# Redesigning an antibody interface on a MoaF-like domain

The target was a MoaF-like domain-containing protein from Cytophagales.

Target sequence: MKLLSIVAMLLTTATALAQTPANSSAVQNKVWHYSLSGYEVDMTYLSDTTLRWQDKTRDETDPCKTHRLSDHTLLVGWYESDKTFVSLYSDFATGEAYCHVFRPDGKIIPMKGTLVPKK

Starting antibody Fv, heavy chain H: and light chain L:, each numbered sequentially: VH: EVQLVESGGGLVQPGGSLRLSCAASGFTLSSGSMHWVRQAPGKGLEWVAYILLDTGDTSYADSVKGRFTISADTSKNTAYLQMNSLRAEDTAVYYCARYYYTNDELLGYWGQGTLVTVSS VL: DIQMTQSPSSLSASVGDRVTITCRASQSIGKALAWYQQKPGKAPKLLIYSADSLQSGVPSRFSGSRSGTDFTLTISSLQPEDFATYYCQQDDFISFTFGQGTKVEIK

This is the structural model for those sequences.
Amino acid sequence: MKLLSIVAMLLTTATALAQTPANSSAVQNKVWHYSLSGYEVDMTYLSDTTLRWQDKTRDETDPCKTHRLSDHTLLVGWYESDKTFVSLYSDFATGEAYCHVFRPDGKIIPMKGTLVPKK
Amino acid sequence: EVQLVESGGGLVQPGGSLRLSCAASGFTLSSGSMHWVRQAPGKGLEWVAYILLDTGDTSYADSVKGRFTISADTSKNTAYLQMNSLRAEDTAVYYCARYYYTNDELLGYWGQGTLVTVSS
Amino acid sequence: DIQMTQSPSSLSASVGDRVTITCRASQSIGKALAWYQQKPGKAPKLLIYSADSLQSGVPSRFSGSRSGTDFTLTISSLQPEDFATYYCQQDDFISFTFGQGTKVEIK
């Protein structure tokens, strides 16, 4: 499915898409373990607008914005409390993940890896 | 056994160049980060640079930006620090370190260091 | 950049003393702080990670704590092998700022 078709579906059929959560019941409120360029983090998608992330040093719940790109792919963006912005792509069918981390000093850090459900 | 061994240190004049190597054994350099950390004689530790091994992303301390270049050759299981336009304040022991962060622990390995002396 | 301000710069103590070293971050870093021990001519050795988690093989007399942006390393009963320089470090995956160090010397 073309990216333009996904965007058009979100914009032209807003009633149906707006009532369908971007996070499905297979994704929402479950813990997902990510491995991104040698950095491991647990993600919980609490709603389309709220997520929790936890690594060995931090446990933080932040507001987010969610795009459902397909039945099994999400693009989620959020600011962390230190003003770092994260754009995270997740494919829940293949277990592939990619992100850009935007530091407050203007550095953009590309990371990639995998995600799996946490037992 | 996991080991990191630095080499390439020595005496160099100001404005000169050196290339440091960090050879890894006991694991394959494929993901995670590699760092250079230096310590001037009688001084504290100063982070210098990192590279993310799978994306190639790099970052540098302001004190070395534009003069030093970190790189890695995964086929040789080795990371490098190319140091150009060396100054007296670059005199230090240079450590390489490898970091991999799990949810349960920090897996950090350090070499023993190599001495760089920048002197007329 | 985040700055780590470590204090004191040095201290003198006797075997058996309780030793406390403080590190303050210039902004919030959560629990992303490690403590290292370094002896002359040696690479740093990790003692504490995630502010208060003891590294495997490190004696239980070492402990770490956090209050906001203030972090503390405590040695409950100083031993002869504990005379060294101690560093705090922000241990965020992509940011590695060190404190200036604290030298612990024999009184």

Every structure and every binding effect described here was inferred by computation, not observed in an experiment.

## H:T55L/H:D57Y/L:D91L

The first mutant carried two substitutions in CDR-H2 and one in CDR-L3. By the model, it was far less likely to bind than the starting design, which stayed as the baseline.

In the baseline, the H:Thr55 side chain hydrogen-bonded to the backbone of target Pro110 and packed against Pro110, Met111 and Lys112. H:Asp57 formed a salt bridge with target Lys107, while L:Asp91 had no steady contact. The model could not place the mutant reliably, so there were no new contacts to compare. One likely factor was the loss of polar and charged groups at H:55 and H:57, though the three substitutions were never separated.

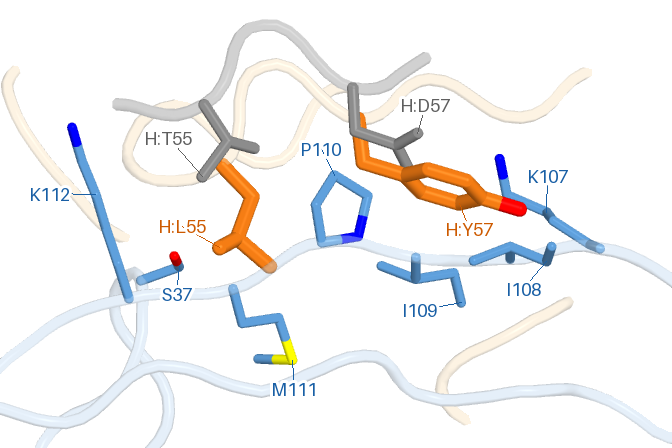
Close-up of H:T55L and H:D57Y laid onto the earlier design's pose, with the old side chains in gray, the new ones in orange, and target residues including Ser37, Lys107, Pro110 and Lys112 in blue. Here and below, any dashes link polar atoms that lie close in one sampled model; some don't hold up in repeat predictions, and the text doesn't count them.

## H:T102S/H:D104G/L:F93Y

Two substitutions in CDR-H3 were joined by one in CDR-L3. This mutant was superior by the score and became the new baseline.

L:Phe93 had packed against target Gly38, Tyr39 and Met111. L:Tyr93 kept those neighbors, added Ser37, and hydrogen-bonded through its side chain to the Ser37 backbone. H:Ser102 lost the packing that H:Thr102 had made on target Glu40, and position H:104 grazed Lys56 both before and after. Nearby, H:Leu52 now packed on Met111, H:Tyr101 on Glu40 and H:Glu105 on Lys56, but H:Tyr101 gave up its backbone hydrogen bond with Gly38. The new tyrosine hydroxyl may have helped, but the gain belonged to the set.

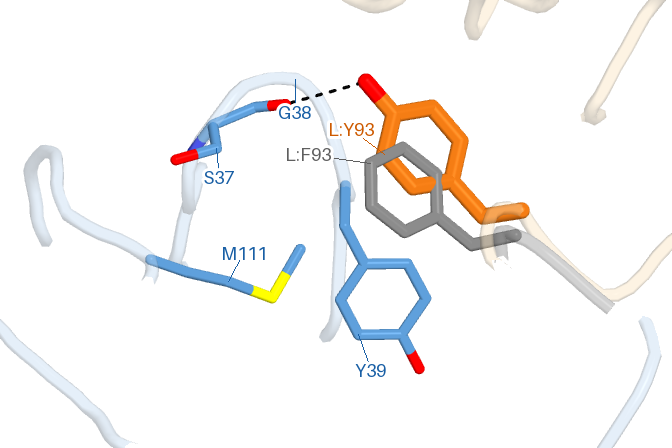
Close-up of L:F93Y with target residues Ser37, Gly38, Tyr39 and Met111.

## H:D57F/L:G30F/L:Y93F

This mutant changed CDR-H2 and CDR-L1 and put phenylalanine back at L:93. The predicted effect was positive, and all three substitutions were carried forward.

H:Phe57 gave up the salt bridge to target Lys107 and packed on Ile109 and Pro110 instead. L:Gly30 had only brushed Thr57 and Arg58, whereas L:Phe30 packed on Arg58 and Asp82. L:Phe93 lost the hydrogen bond to Ser37 but still packed on Gly38, Tyr39 and Met111. The backbones of H:Asn103 and H:Gly104 gained hydrogen bonds to Glu40, and H:Tyr101 regained its own with Gly38. Some contacts went the other way, including the H:Thr58 backbone hydrogen bond to Lys107. A plausible reason for the net gain was the added nonpolar aromatic surface at H:57 and L:30.

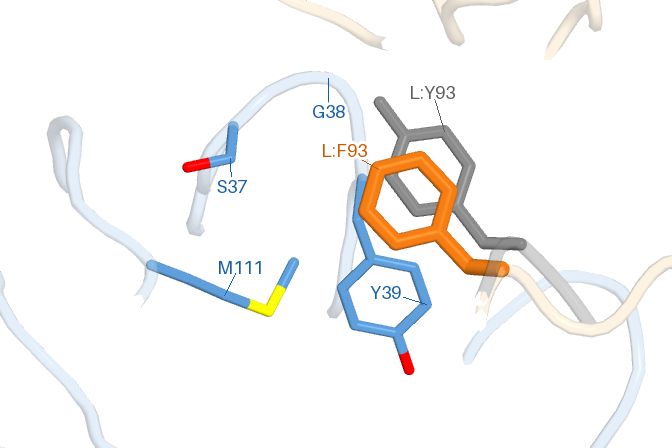
Close-up of L:Y93F with target residues Ser37, Gly38, Tyr39 and Met111.

## H:S59F/H:S102G/L:A32W

Here the substitutions fell in CDR-H2, CDR-H3 and CDR-L1. The modelled interaction became much weaker, and the baseline did not change.

H:Ser59 and H:Ser102 had made only marginal contact, with target Lys107 and Glu40 respectively. L:Ala32 was more involved, packing on Thr57. No dependable binding pose came out for the mutant. Tryptophan is far bulkier than alanine, so crowding beside Thr57 was a reasonable suspicion, but H:Phe59 also added bulk and could have contributed.

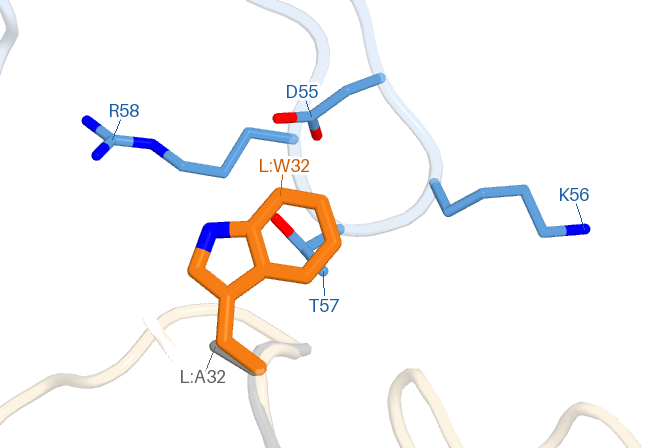
Close-up of L:A32W laid onto the earlier design's pose, with target residues Asp55, Lys56, Thr57 and Arg58.

## H:L52M/H:Y101R/H:G104D

All three substitutions were in the heavy chain, one in CDR-H2 and two in CDR-H3. The mutant was predicted to bind far more weakly, so the baseline was kept.

H:Tyr101 had packed on target Glu40 and Lys56 while its backbone hydrogen-bonded with Gly38. The H:Gly104 backbone held Glu40, and H:Leu52 lightly touched Ser37, Ile109, Pro110 and Met111. None of this could be traced in the mutant, whose placement was unreliable. H:Asp104 would have brought negative charge close to Glu40, a possible source of repulsion.

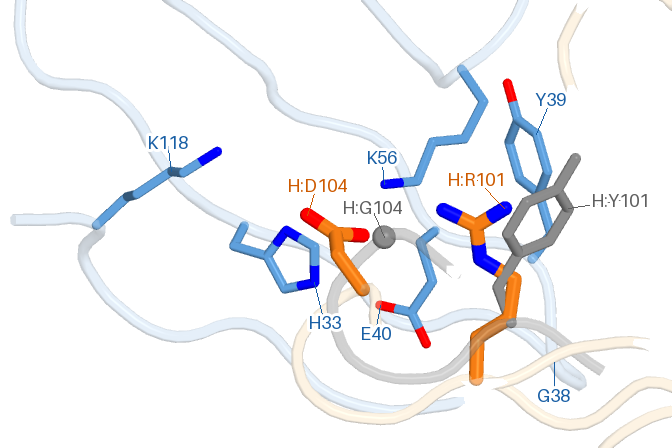
Close-up of H:Y101R and H:G104D, with target residues including Gly38, Tyr39, Glu40 and Lys56.

## H:L52A/L:F30Y/L:S50D

This mutant touched CDR-H2, CDR-L1 and CDR-L2. It was far inferior by the score, and none of its substitutions was kept.

H:Leu52 lay near target Ile109, Pro110 and Met111, L:Phe30 packed on Arg58 and Asp82, and L:Ser50 packed on Lys56. The model found no trustworthy arrangement for the replacements. Alanine offers less nonpolar surface than leucine, which may have cost something beside Ile109 and Met111. The aspartate at L:50 was harder to read: a negative charge near Lys56 might have been expected to help, and the contacts did not explain why the set failed.

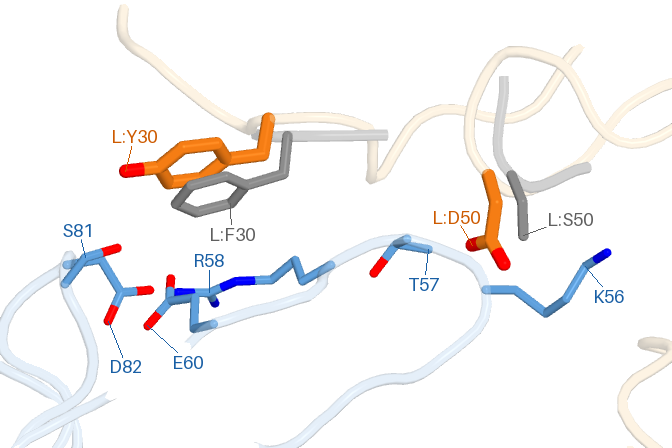
Close-up of L:F30Y and L:S50D laid onto the earlier design's pose, with target residues including Lys56, Arg58 and Asp82.

## H:G32R/H:D54E/L:S53R

One substitution fell in each of CDR-H1, CDR-H2 and CDR-L2. By the model, this mutant was much less likely to bind, and the baseline stood.

H:Asp54 had hydrogen-bonded to target Ser37 and packed on Ser37 and Lys112. H:Gly32 sat lightly against Ser37 and Gly38, and L:Ser53 lightly against Lys56. The mutant's pose was too uncertain to interpret. Glutamate preserved the negative charge at H:54, so loss of charge there could not be the cause. Arginine at L:53 may have been unwelcome beside the like-charged Lys56.

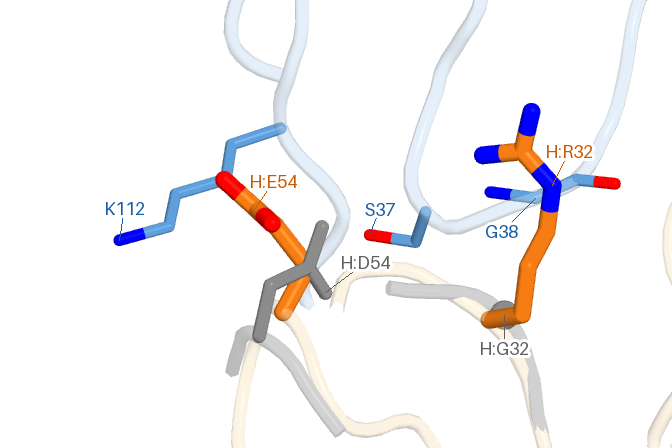
Close-up of H:D54E and H:G32R laid onto the earlier design's pose, with target residues Ser37, Gly38 and Lys112.

## H:D54H/H:N103R/L:K31L

The next mutant changed CDR-H2, CDR-H3 and CDR-L1. The predicted effect was strongly negative, and the baseline carried on unaltered.

H:Asp54 made the Ser37 and Lys112 contacts just described. The H:Asn103 backbone hydrogen-bonded to target Glu40, and L:Lys31 packed on Thr57 while sharing a backbone hydrogen bond with it. With the substitutions in place, no convincing pose remained. Histidine removed the negative charge near Lys112, which may have mattered, but the other two changes were just as open to blame.

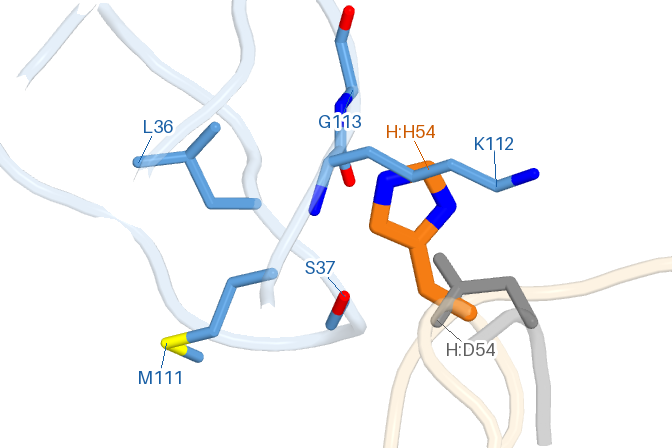
Close-up of H:D54H laid onto the earlier design's pose, with target residues including Ser37, Met111 and Lys112.

## H:F57T/H:Y101I/H:G104D

This heavy-chain mutant combined one CDR-H2 substitution with two in CDR-H3. Its modelled interaction was much weaker than the baseline's, and it was set aside.

H:Phe57 had packed on target Ile109 and Pro110, H:Tyr101 on Glu40 and Lys56, and the H:Gly104 backbone had hydrogen-bonded to Glu40. The model no longer settled on a credible interface. Threonine is smaller and more polar than phenylalanine, so it probably covered the nonpolar Ile109 and Pro110 less well. The separate shares of H:Ile101 and H:Asp104 remained unknown.

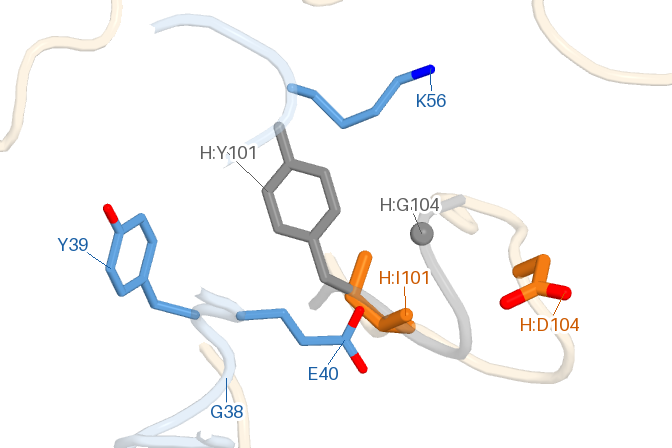
Close-up of H:Y101I and H:G104D laid onto the earlier design's pose, with target residues Gly38, Tyr39, Glu40 and Lys56.

## H:Y101N/L:Y49F/L:S50Y

One CDR-H3 substitution was paired with two in the light chain, at a framework position and in CDR-L2. The mutant was predicted to bind far less tightly, leaving the baseline in place.

H:Tyr101 packed on target Glu40 and Lys56, L:Ser50 packed on Lys56, and L:Tyr49 merely skimmed that lysine. Nothing reliable replaced these contacts. Asparagine lacks the aromatic ring of tyrosine, a likely loss at H:101, though the larger side chain at L:50 could also have disturbed the fit.

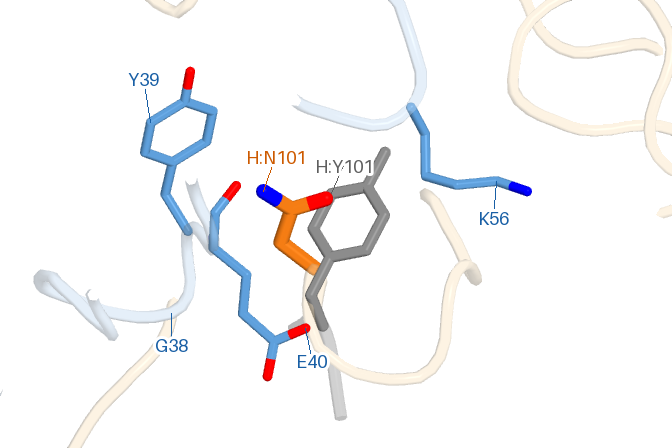
Close-up of H:Y101N laid onto the earlier design's pose, with target residues Gly38, Tyr39, Glu40 and Lys56.

## H:Y50L/H:T55R/H:Y101S

Two CDR-H2 substitutions came with one in CDR-H3. This mutant was inferior by a wide margin, and the baseline held.

H:Thr55 still made its side-chain hydrogen bond to the target Pro110 backbone and packed on Pro110, Met111 and Lys112. H:Tyr50 barely met Ile109, and H:Tyr101 kept its contacts with Gly38, Glu40 and Lys56. The mutant yielded no usable pose. Arginine is larger than threonine and positively charged, so it may have suited the space near Lys112 poorly.

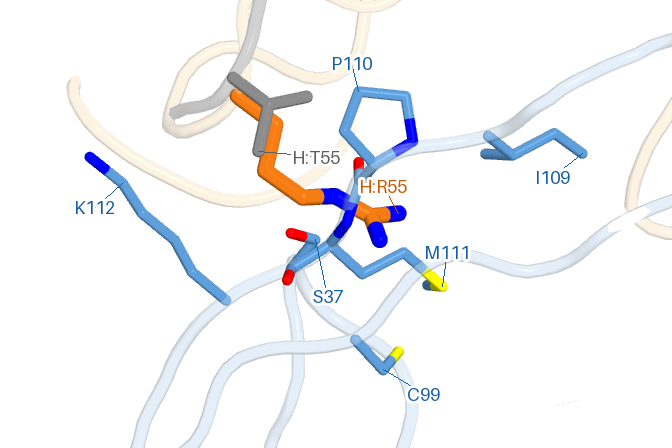
Close-up of H:T55R laid onto the earlier design's pose, with target residues including Pro110, Met111 and Lys112.

## H:S31T/L:A32S/L:I94T

These were three modest substitutions, in CDR-H1, CDR-L1 and CDR-L3. The mutant was more likely to bind, by the model, and all three entered the new baseline.

H:Ser31 had made no steady contact, whereas the H:Thr31 side chain hydrogen-bonded to the backbone of target Gly38. L:Ser32 touched Thr57 more lightly than L:Ala32 had. L:Ile94 had packed on Arg103 and Ile109; L:Thr94 packed on Arg103 and Lys107, and the neighboring L:Asp92 gained a backbone hydrogen bond to Arg103. A polar side chain probably suited the charged pair at L:94 better, although the three effects were not isolated.

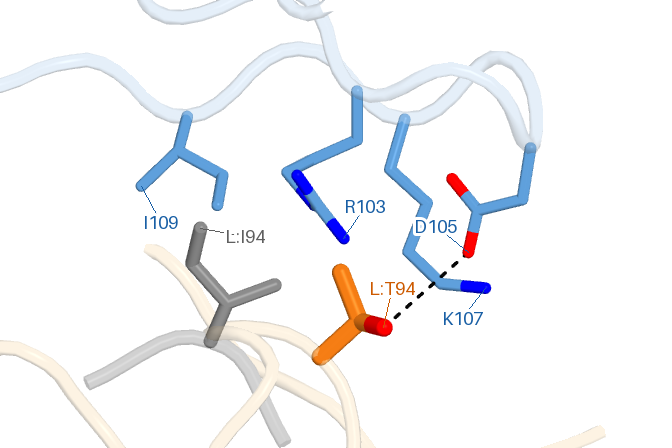
Close-up of L:I94T with target residues Arg103, Asp105, Lys107 and Ile109.

## H:F57L/H:N103A/H:G104R

This mutant changed one CDR-H2 residue and two neighbors in CDR-H3. The predicted effect was strongly negative, and the baseline was retained.

The model did offer a pose, but a shifted one. H:Phe57 had packed on target Ile108, Ile109 and Pro110; H:Leu57 only grazed Gln54 and Asp59. H:Arg104 formed a salt bridge with Glu80 and packed on Tyr39, Val101 and Met111, while the backbone hydrogen bonds from H:103 and H:104 to Glu40 vanished. H:Thr55 also lost its contacts with Pro110. The new salt bridge apparently did not make up for those losses.

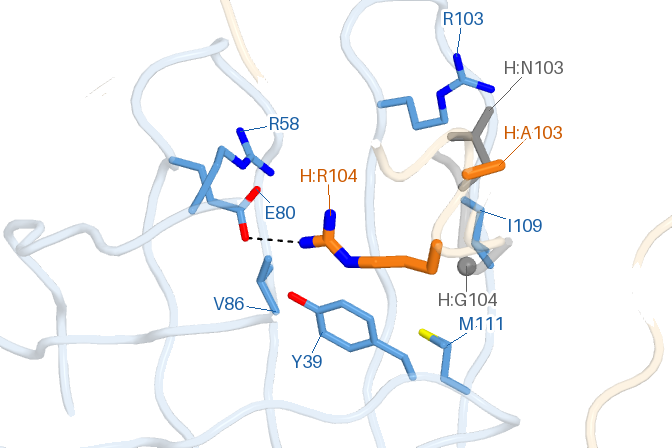
Close-up of H:G104R and H:N103A, with the old binder laid onto the new pose and target residues including Tyr39, Glu80, Arg103 and Met111.

## H:D54Y/H:Y101W/L:D92Y

This mutant placed aromatic residues in CDR-H2, CDR-H3 and CDR-L3. It was predicted to bind far more weakly, and the baseline was left as it was.

H:Asp54 had held target Ser37 and Lys112, H:Tyr101 had packed on Tyr39 and Glu40, and the L:Asp92 backbone had hydrogen-bonded to Arg103. No firm pose emerged for the mutant. Tryptophan kept an aromatic ring at H:101, so loss of aromaticity there could not explain the result. Its greater size may have been a problem, as may the lost charge at H:54.

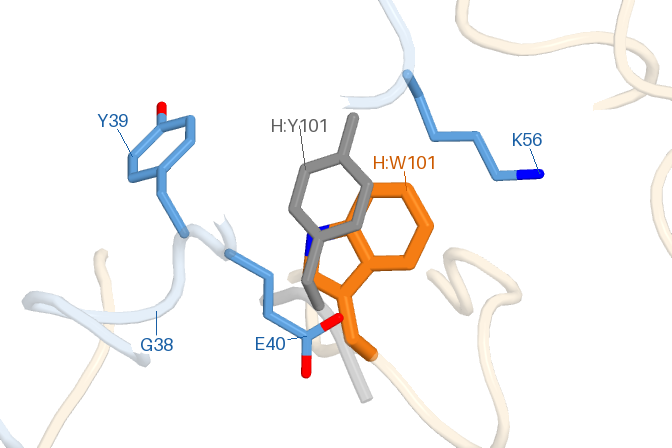
Close-up of H:Y101W laid onto the earlier design's pose, with target residues Gly38, Tyr39, Glu40 and Lys56.

## The best design

The best design was the H:S31T/L:A32S/L:I94T mutant, with the earlier gains it had inherited. Relative to the start it carried H:S31T/H:D57F/H:T102S/H:D104G/L:G30F/L:A32S/L:I94T, and it was far superior by the score, with a confidently predicted interface.

Best design sequence: VH: EVQLVESGGGLVQPGGSLRLSCAASGFTLSTGSMHWVRQAPGKGLEWVAYILLDTGFTSYADSVKGRFTISADTSKNTAYLQMNSLRAEDTAVYYCARYYYSNGELLGYWGQGTLVTVSS VL: DIQMTQSPSSLSASVGDRVTITCRASQSIFKSLAWYQQKPGKAPKLLIYSADSLQSGVPSRFSGSRSGTDFTLTISSLQPEDFATYYCQQDDFTSFTFGQGTKVEIK

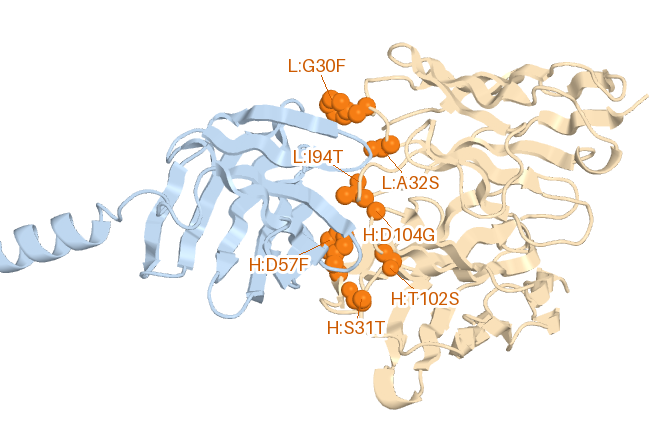
The whole final complex, with the target in pale blue, the binder in pale orange, and side chains that differ from the start as orange spheres.

## What this target wants from a binder

The predictions favored a heavy chain that did most of the work. At H:57, phenylalanine suited the nonpolar patch of target Ile108, Ile109 and Pro110; mutants with tyrosine, threonine or leucine there all fell far behind. At H:55, the small, polar threonine was favored beside Pro110 and Lys112 over leucine or arginine. At H:54, aspartate was favored facing Ser37 and Lys112, and not even glutamate stood in for it.

H:Tyr101 was best left alone: arginine, isoleucine, asparagine, serine and tryptophan each appeared only in failed mutants. Glycine at H:104 was favored near Glu40, and aspartate or arginine there was best avoided. A threonine at H:31 could reach the Gly38 backbone.

On the light chain, the predictions favored phenylalanine at L:30 against Arg58 and Asp82, a small residue at L:32 near Thr57, and threonine at L:94 by Arg103 and Lys107. L:93 accepted either phenylalanine or tyrosine within improving sets.

These lessons share one doubt. Every mutant combined three substitutions, so no single change was proven helpful or harmful, even by the model's own standard.